Client: My target is cytochrome c from Gammaproteobacteria: MPAGRPFSMESLMRGARLYQEQCAQCHGPDAQGHPDWQNPQVTAAPPLNGTGNEWKRTKAELLNAILNGVTRDGVPVMPAWKGRLTQQEAEDVIAWFQALWPVDVYEKWHKANADAPTAPRS

My starting nanobody, numbered sequentially along the chain, is: QVQLVESGGGLVQAGGSLKVSCAASGRLILLYTMAWFRQAPGKEREFVSGIRLFGGAKYADSVKGRFTISRDNTKNTVSLQMDSLKPEDTAVYYCAALRKPMTISPDEEEYDYWGQGTQVTVSS

Co-folded model of the target and the binder:
């Protein structure tokens, strides 16, 4: 089946605005990541535009990172947005930065994500 | 991959106005900064104007105050309104797209997609 764009224009527009308001300060306005993101001595946000490693995460993993935050070795490295963004709003953010991914990267992610667990549990 | 098609070029007398438009297909322009470049005969291609995803435009000094860039993310188009045209504005005008939706660059080498251009000729 050809993979069309899986997201509505309304979802992408909401995601773009929410990303700039909530995420861009750390991940960059073009989702390019903090310049120091590959330095293990610095807590720095990785790219979300498909050039780092975040395209290798399932949708459930991306959603969990946004809603519940990320802690590494007991140290919070990304805050939680649960209570500030709804699940739909977090999904809209994901949709927007995934749309920046190269087509082949997105298609590979989409196939692997669809072939893994059939649906995320709520 | 986005395809860009310019239209609206033509012949106009000095002091006149013309609007060129760029229609995008394949992908939504809400993923891109959009820009216009132009190339006059015998000259290097130069930046004219750019516009970020949610607005916020930049203009080359030579066109500031006379040209207005706009985009319509729902219609997937970008336009350049050109007023007070001068013979020096004669050029092929190119639409370009950059997959950095919030960054305007005057450097043509940064742009990922290009249209084929539309001729604008301003007579004295």
């Amino acid at each position: 089946m050809p993979a069309g764009r899986p997201f509505s224009m309304e979802s992408l527009m909401r995601g773009a605005r929410l990303y700039q308001e909530q995420c861009a300060q750390c991940h960059g306005p073009d989702a390019q990541g903090h310049p120091d993101w590959q330095n293990p001595q610095v807590t720095a946000a990785p790219p979300l535009n498909g050039t780092g490693n975040e395209w290798k995460r399932t949708k459930a993993e991306l959603l969990n990172a946004i809603l519940n935050g990320v802690t590494r070795d007991g140290v919070p490295v990304m805050p939680a947005w649960k209570g500030r963004l709804t699940q739909q709003e977090a999904e809209d953010v994901i949709a927007w930065f995934q749309a920046l991914w190269p087509v082949d990267v997105y298609e590979k992610w989409h196939k692997a994500n669809a072939d893994a667990p059939t649906a995320p549990r709520s | 991959q986005v395809q860009l098609v310019e239209s609206g070029g033509g012949l106009v007398q000095a002091g006149g106005s013309l609007k060129v438009s760029c229609a995008a297909s394949g992908r939504l322009i809400l993923l891109y900064t959009m820009a216009w470049f132009r190339q006059a005969p015998g000259k290097e291609r130069e930046f004219v104007s750019g516009i970020r995803l949610f607005g916020g435009a930049k203009y080359a000094d030579s066109v500031k105050g006379r040209f207005t860039i706009s985009r319509d993310n729902t219609k997937n188009t970008v336009s350049l309104q050109m007023d007070s045209l001068k013979p020096e504005d004669t050029a092929v005008y190119y639409c370009a797209a950059l997959r950095k939706p919030m960054t305007i660059s005057p450097d043509e080498e940064e742009y990922d997609y290009w249209g084929q251009g539309t001729q604008v000729t301003v007579s004295s």

Consultant: Every structure and binding outcome here comes from computation rather than experiment.

Client: What does L30E do? In CDR1, L30 rests against the target's L12 and M13.

Consultant: Predicted affinity decreases sharply, and the mutant finds no reliable binding position. This hydrophobic helix surface probably cannot compensate for burying a charge.

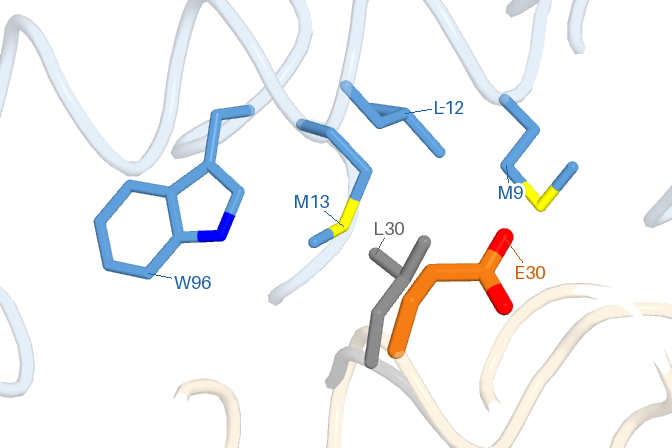
L30E beside target M9, L12, M13 and W96, with the old side chain gray, the new one orange and target residues blue. In every panel, a dashed line is a polar contact in that particular model; the discussion ignores those that don't recur across predictions.

Client: And R99Q in CDR3? The arginine only grazes target L100 and W101.

Consultant: Predicted affinity increases. Q99 lies against target L100 and hydrogen-bonds to its backbone, which a shorter, neutral side chain may reach more comfortably. This mutant becomes the current lead.

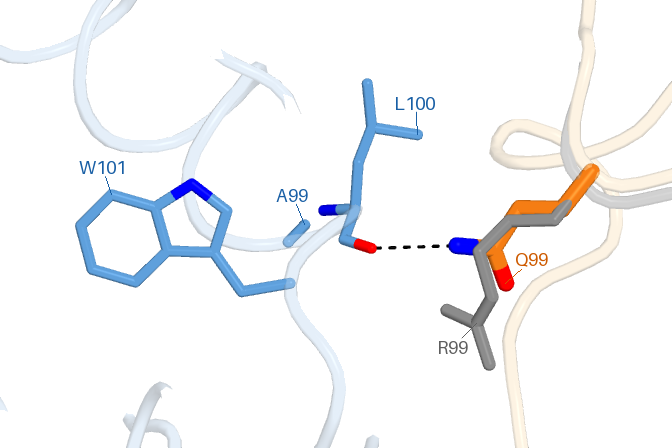
R99Q with target A99, L100 and W101.

Client: What if L30, on target L12 and M13, grows through L30W?

Consultant: There is a large decrease in predicted affinity. W30 touches target M9 and M13, and its backbone hydrogen-bonds to target W96. However, binder R27 loses a hydrogen bond to target A99's backbone, and binder M102 leaves target Q20. The bulky ring seems to unsettle the wider fit.

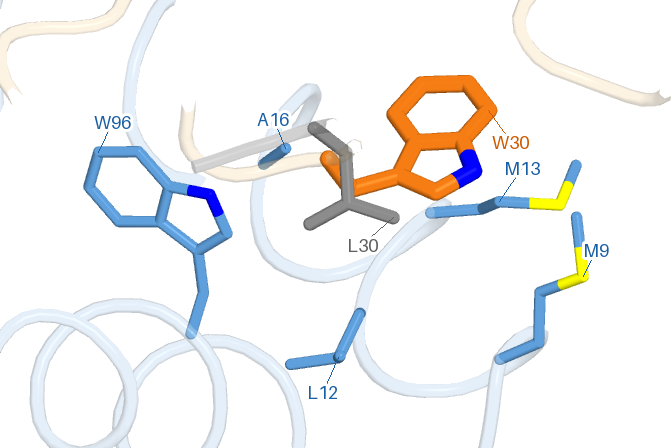
L30W among target M9, L12, M13, A16 and W96.

Client: Next door, L31 meets target A99 and L100. How does L31Y fare?

Consultant: Predicted affinity decreases steeply, with no dependable docking. Tyrosine may be too large, or too polar at its tip, for this nonpolar spot.

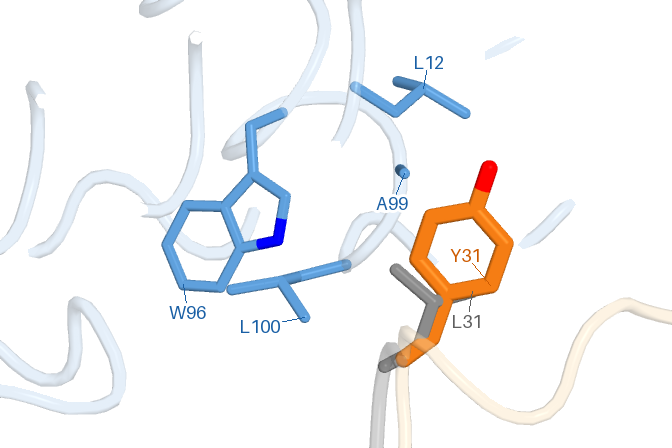
L31Y near target L12, W96, A99 and L100.

Client: What about M102N? This CDR3 methionine touches target Q20 and P29, and its backbone hydrogen-bonds to target D30.

Consultant: Predicted affinity is essentially unchanged, so the current lead stays. N102 loses Q20, keeps the other contacts and adds a hydrogen bond to P29's backbone. Elsewhere, binder L30's backbone bonds to target W96, and binder N73 meets target M13. Gains and losses may cancel.

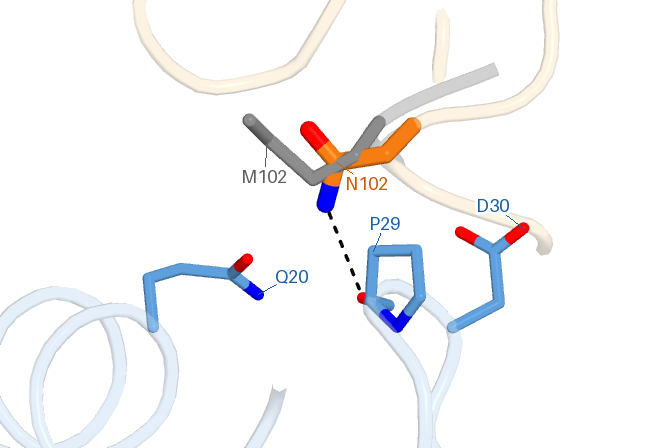
M102N with target Q20, P29 and D30.

Client: Binder P101 nestles against target D30, W96 and L100. What happens with P101D?

Consultant: That swap greatly decreases predicted affinity and leaves the binding mode uncertain. Aspartate likely repels D30, suits the hydrophobic neighbors poorly and removes proline's stiffening of the loop.

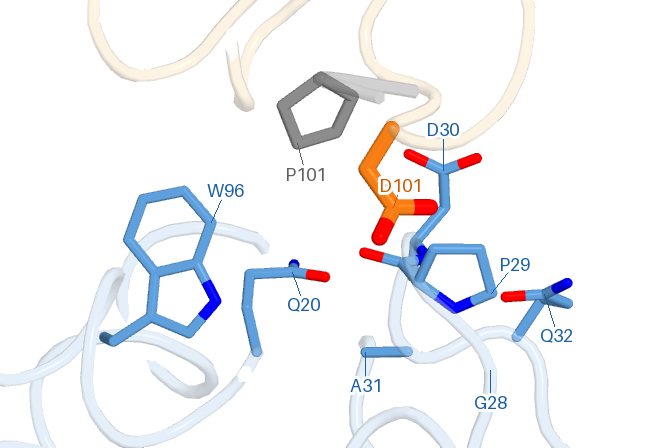
P101D laid onto the earlier design's pose, near target Q20, P29, D30 and W96.

Client: And K100Y, where the binder's lysine leans on target D30?

Consultant: Predicted affinity decreases substantially. The binder shifts, with Y100 touching target W101 and P102 and hydrogen-bonding to target V103's backbone. Binder R52 gains a salt bridge to D30, but binder L30 trades target L12 for A16, and R27 loses its bond to target A99. Lysine near the acidic D30 may help hold the original arrangement.

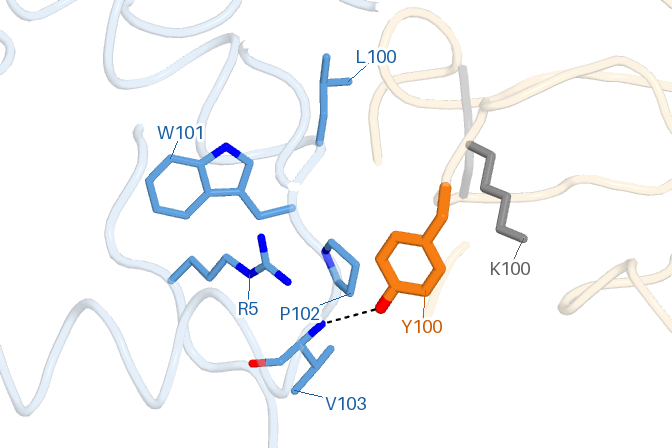
K100Y with target R5, L100, W101, P102 and V103, the old binder laid onto the new pose.

Client: In CDR1, L28 contacts target M1 and M9. How does L28D do?

Consultant: A sharp decrease in predicted affinity follows, and no convincing complex emerges. A carboxylate is probably a poor partner for these greasy methionines.

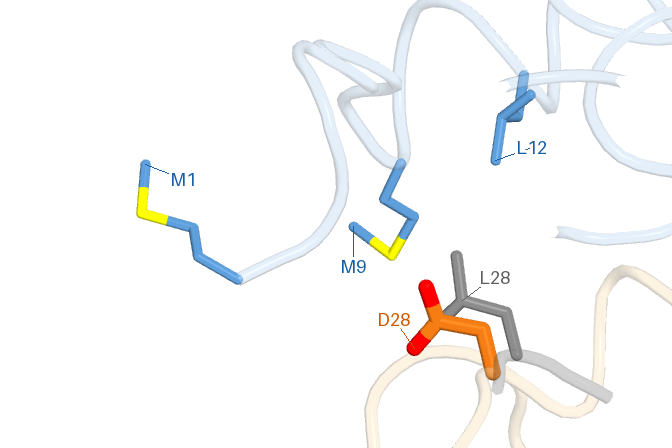
L28D beside target M1, M9 and L12.

Client: And L28I, against those same methionines?

Consultant: Predicted affinity decreases, though less severely. I28 keeps target M9 but exchanges M1 for L12. Shape apparently matters alongside hydrophobicity, since isoleucine branches closer to the backbone.

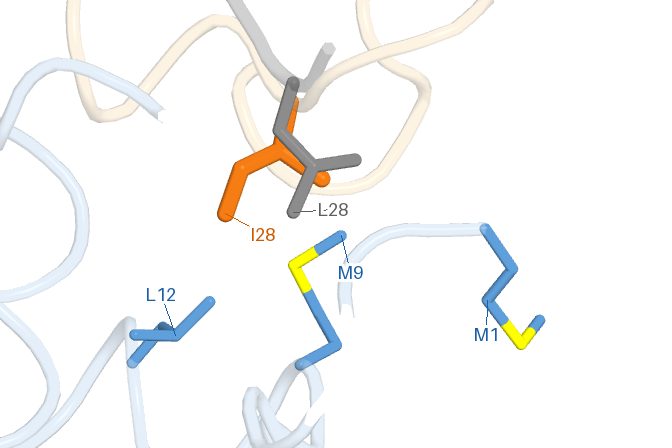
L28I beside target M1, M9 and L12.

Client: F54 in CDR2 covers target A16, R17 and Q20. What does F54L give?

Consultant: It gives a large decrease in predicted affinity. L54 retains A16 and R17 but loses Q20, while binder L30 picks up target M9. The broad, flat ring likely covers this helix better.

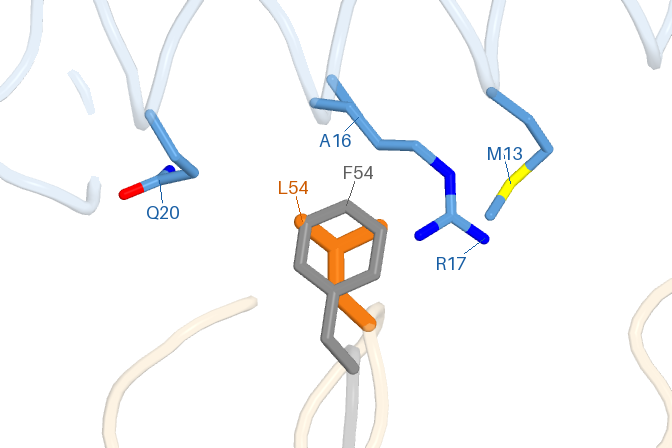
F54L with target M13, A16, R17 and Q20.

Client: Its neighbor L53 sits against target W96. What about L53Y?

Consultant: Predicted affinity decreases heavily, and the binder has no trustworthy placement. There may be too little room beside W96 for tyrosine.

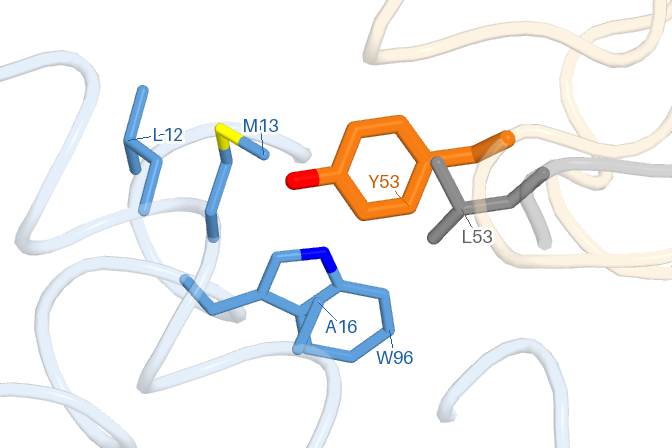
L53Y among target L12, M13, A16 and W96.

Client: Back at P101, which meets target D30, W96 and L100, how does P101I fare?

Consultant: Here predicted affinity decreases strongly. I101 touches W96 and its backbone hydrogen-bonds to D30, but the L100 contact goes. Binder L30 also gains target M9. With both charged and hydrophobic replacements faring poorly, proline's compact, rigid ring seems important.

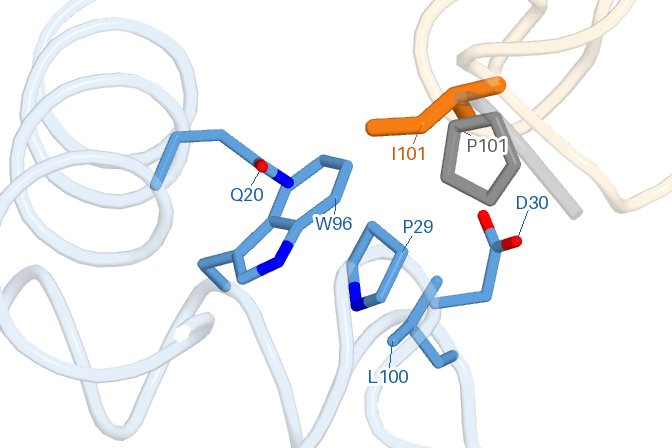
P101I with target Q20, P29, D30, W96 and L100.

Client: G26 in CDR1 just brushes target M1. What does G26M do?

Consultant: It markedly decreases predicted affinity. M26 finds no lasting partner, and neighboring R27 loses its bond to target A99. R27 also moves away from the like-charged target R5, but any relief appears insufficient. Glycine may permit a loop shape that larger residues resist.

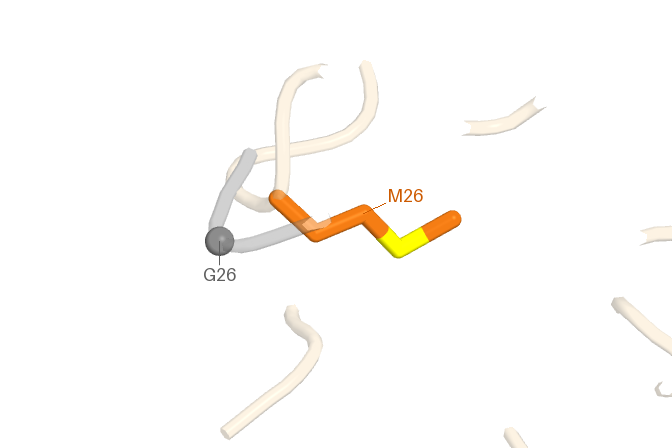
G26M, with the old binder laid onto the new pose and no target residue close enough to draw.

Client: And G26L, at that same glancing contact with target M1?

Consultant: Predicted affinity decreases, less than with methionine. L26 makes no persistent contact, and R27's bond to target A99 again disappears, consistent with glycine positioning its neighbor.

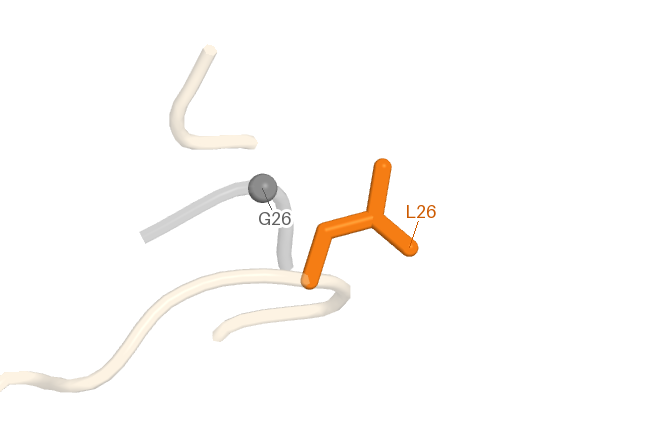
G26L, with no target residue close enough to draw.

Client: What of M102S, given methionine's contacts with target Q20, P29 and D30?

Consultant: The result is a decrease in predicted affinity. Like asparagine, S102 loses Q20, touches P29, bonds to its backbone and keeps the backbone bond to D30. Those contacts don't explain the difference, though serine fills less space and lacks the gains elsewhere seen with asparagine.

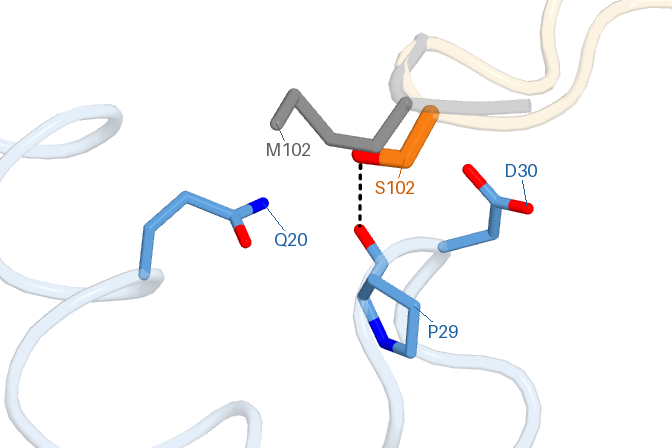
M102S with target Q20, P29 and D30.

Client: How about L30S, putting a small side chain against target L12 and M13?

Consultant: Predicted affinity decreases drastically, without a credible bound arrangement. Serine probably leaves the hydrophobic patch uncovered. Together with glutamate and tryptophan, it suggests this site needs a medium-sized nonpolar residue.

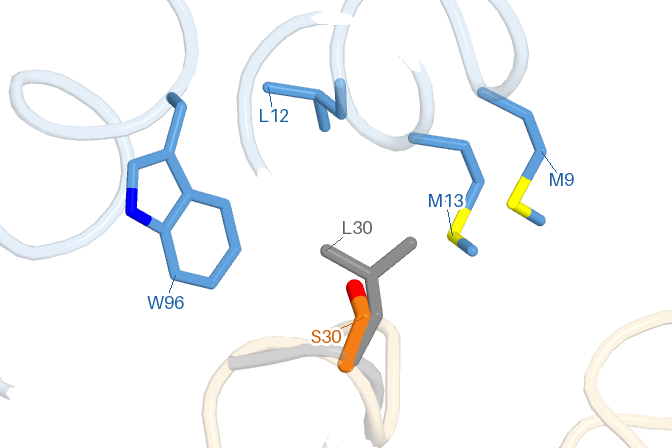
L30S laid onto the earlier design's pose, near target M9, L12, M13 and W96.

Client: G56 in CDR2 has no stable contact with the target. What does G56K do?

Consultant: Predicted affinity increases, and this mutant, which retains R99Q, becomes the current lead. K56 makes no stable contact either, so the contacts don't explain the gain. Loop shape or longer-range electrostatics are only possibilities.

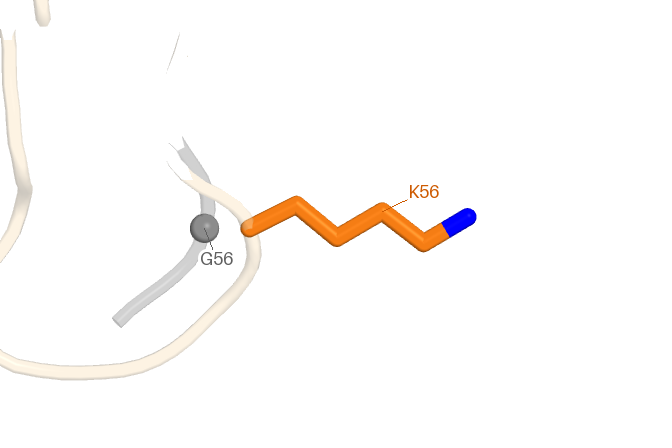
G56K, with no target residue close enough to draw.

Client: T103 in CDR3 hydrogen-bonds to target D30. What happens with T103I?

Consultant: A large decrease in predicted affinity results. I103 still touches D30 but has no hydroxyl to bond with it, likely leaving the carboxylate beside a greasy group.

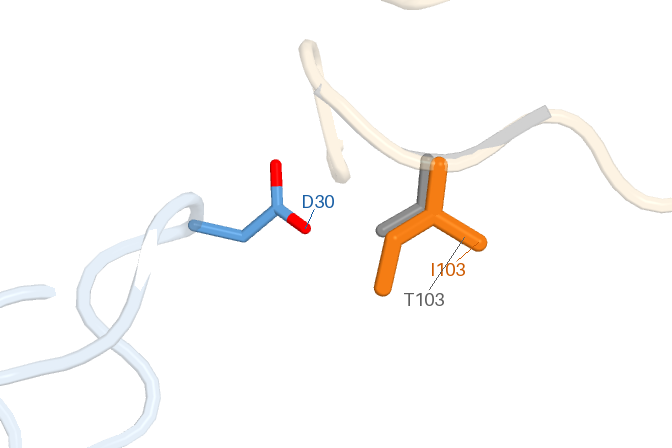
T103I beside target D30.

Client: Which design comes out best overall?

Consultant: R99Q+G56K, whose predicted affinity increases greatly over the start, although its modelled interface is only moderately certain. Its sequence is: QVQLVESGGGLVQAGGSLKVSCAASGRLILLYTMAWFRQAPGKEREFVSGIRLFGKAKYADSVKGRFTISRDNTKNTVSLQMDSLKPEDTAVYYCAALQKPMTISPDEEEYDYWGQGTQVTVSS

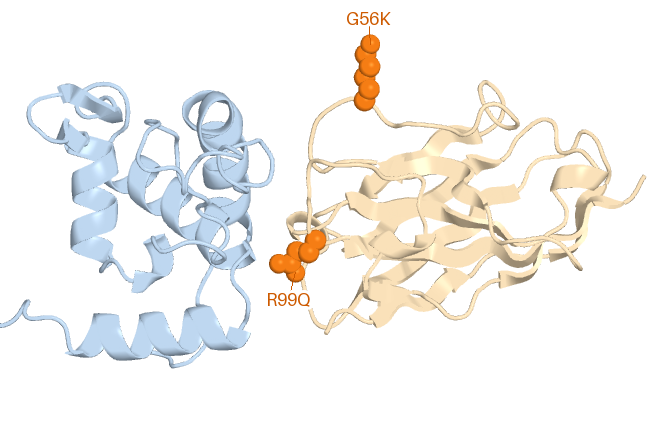
The final complex, with the target pale blue, the binder pale orange and side chains that differ from the start as orange spheres.

Client: So what does this target want from a binder?

Consultant: The predictions favor closely fitted hydrophobic side chains on its helices. That means leucines at binder positions 28, 30, 31 and 53, facing the surface around target M9, L12, M13, W96 and A99, and phenylalanine at 54, across target M13, A16, R17 and Q20.

In CDR3, they favor rigid P101 against target W96 and L100, with Q99 bonding to L100's backbone. Target D30 is best served by binder K100 alongside it and hydrogen bonds from T103 and the backbone at 102, where methionine and asparagine do about equally well. Glycine is preferred at binder position 26, and lysine at 56 helps for unclear reasons.

They disfavor acidic residues on the hydrophobic patch or beside target D30, aromatic rings replacing binder L30, L31, L53 or K100, smaller side chains at 30 or 54, serine at 102, and loss of the hydroxyl at 103.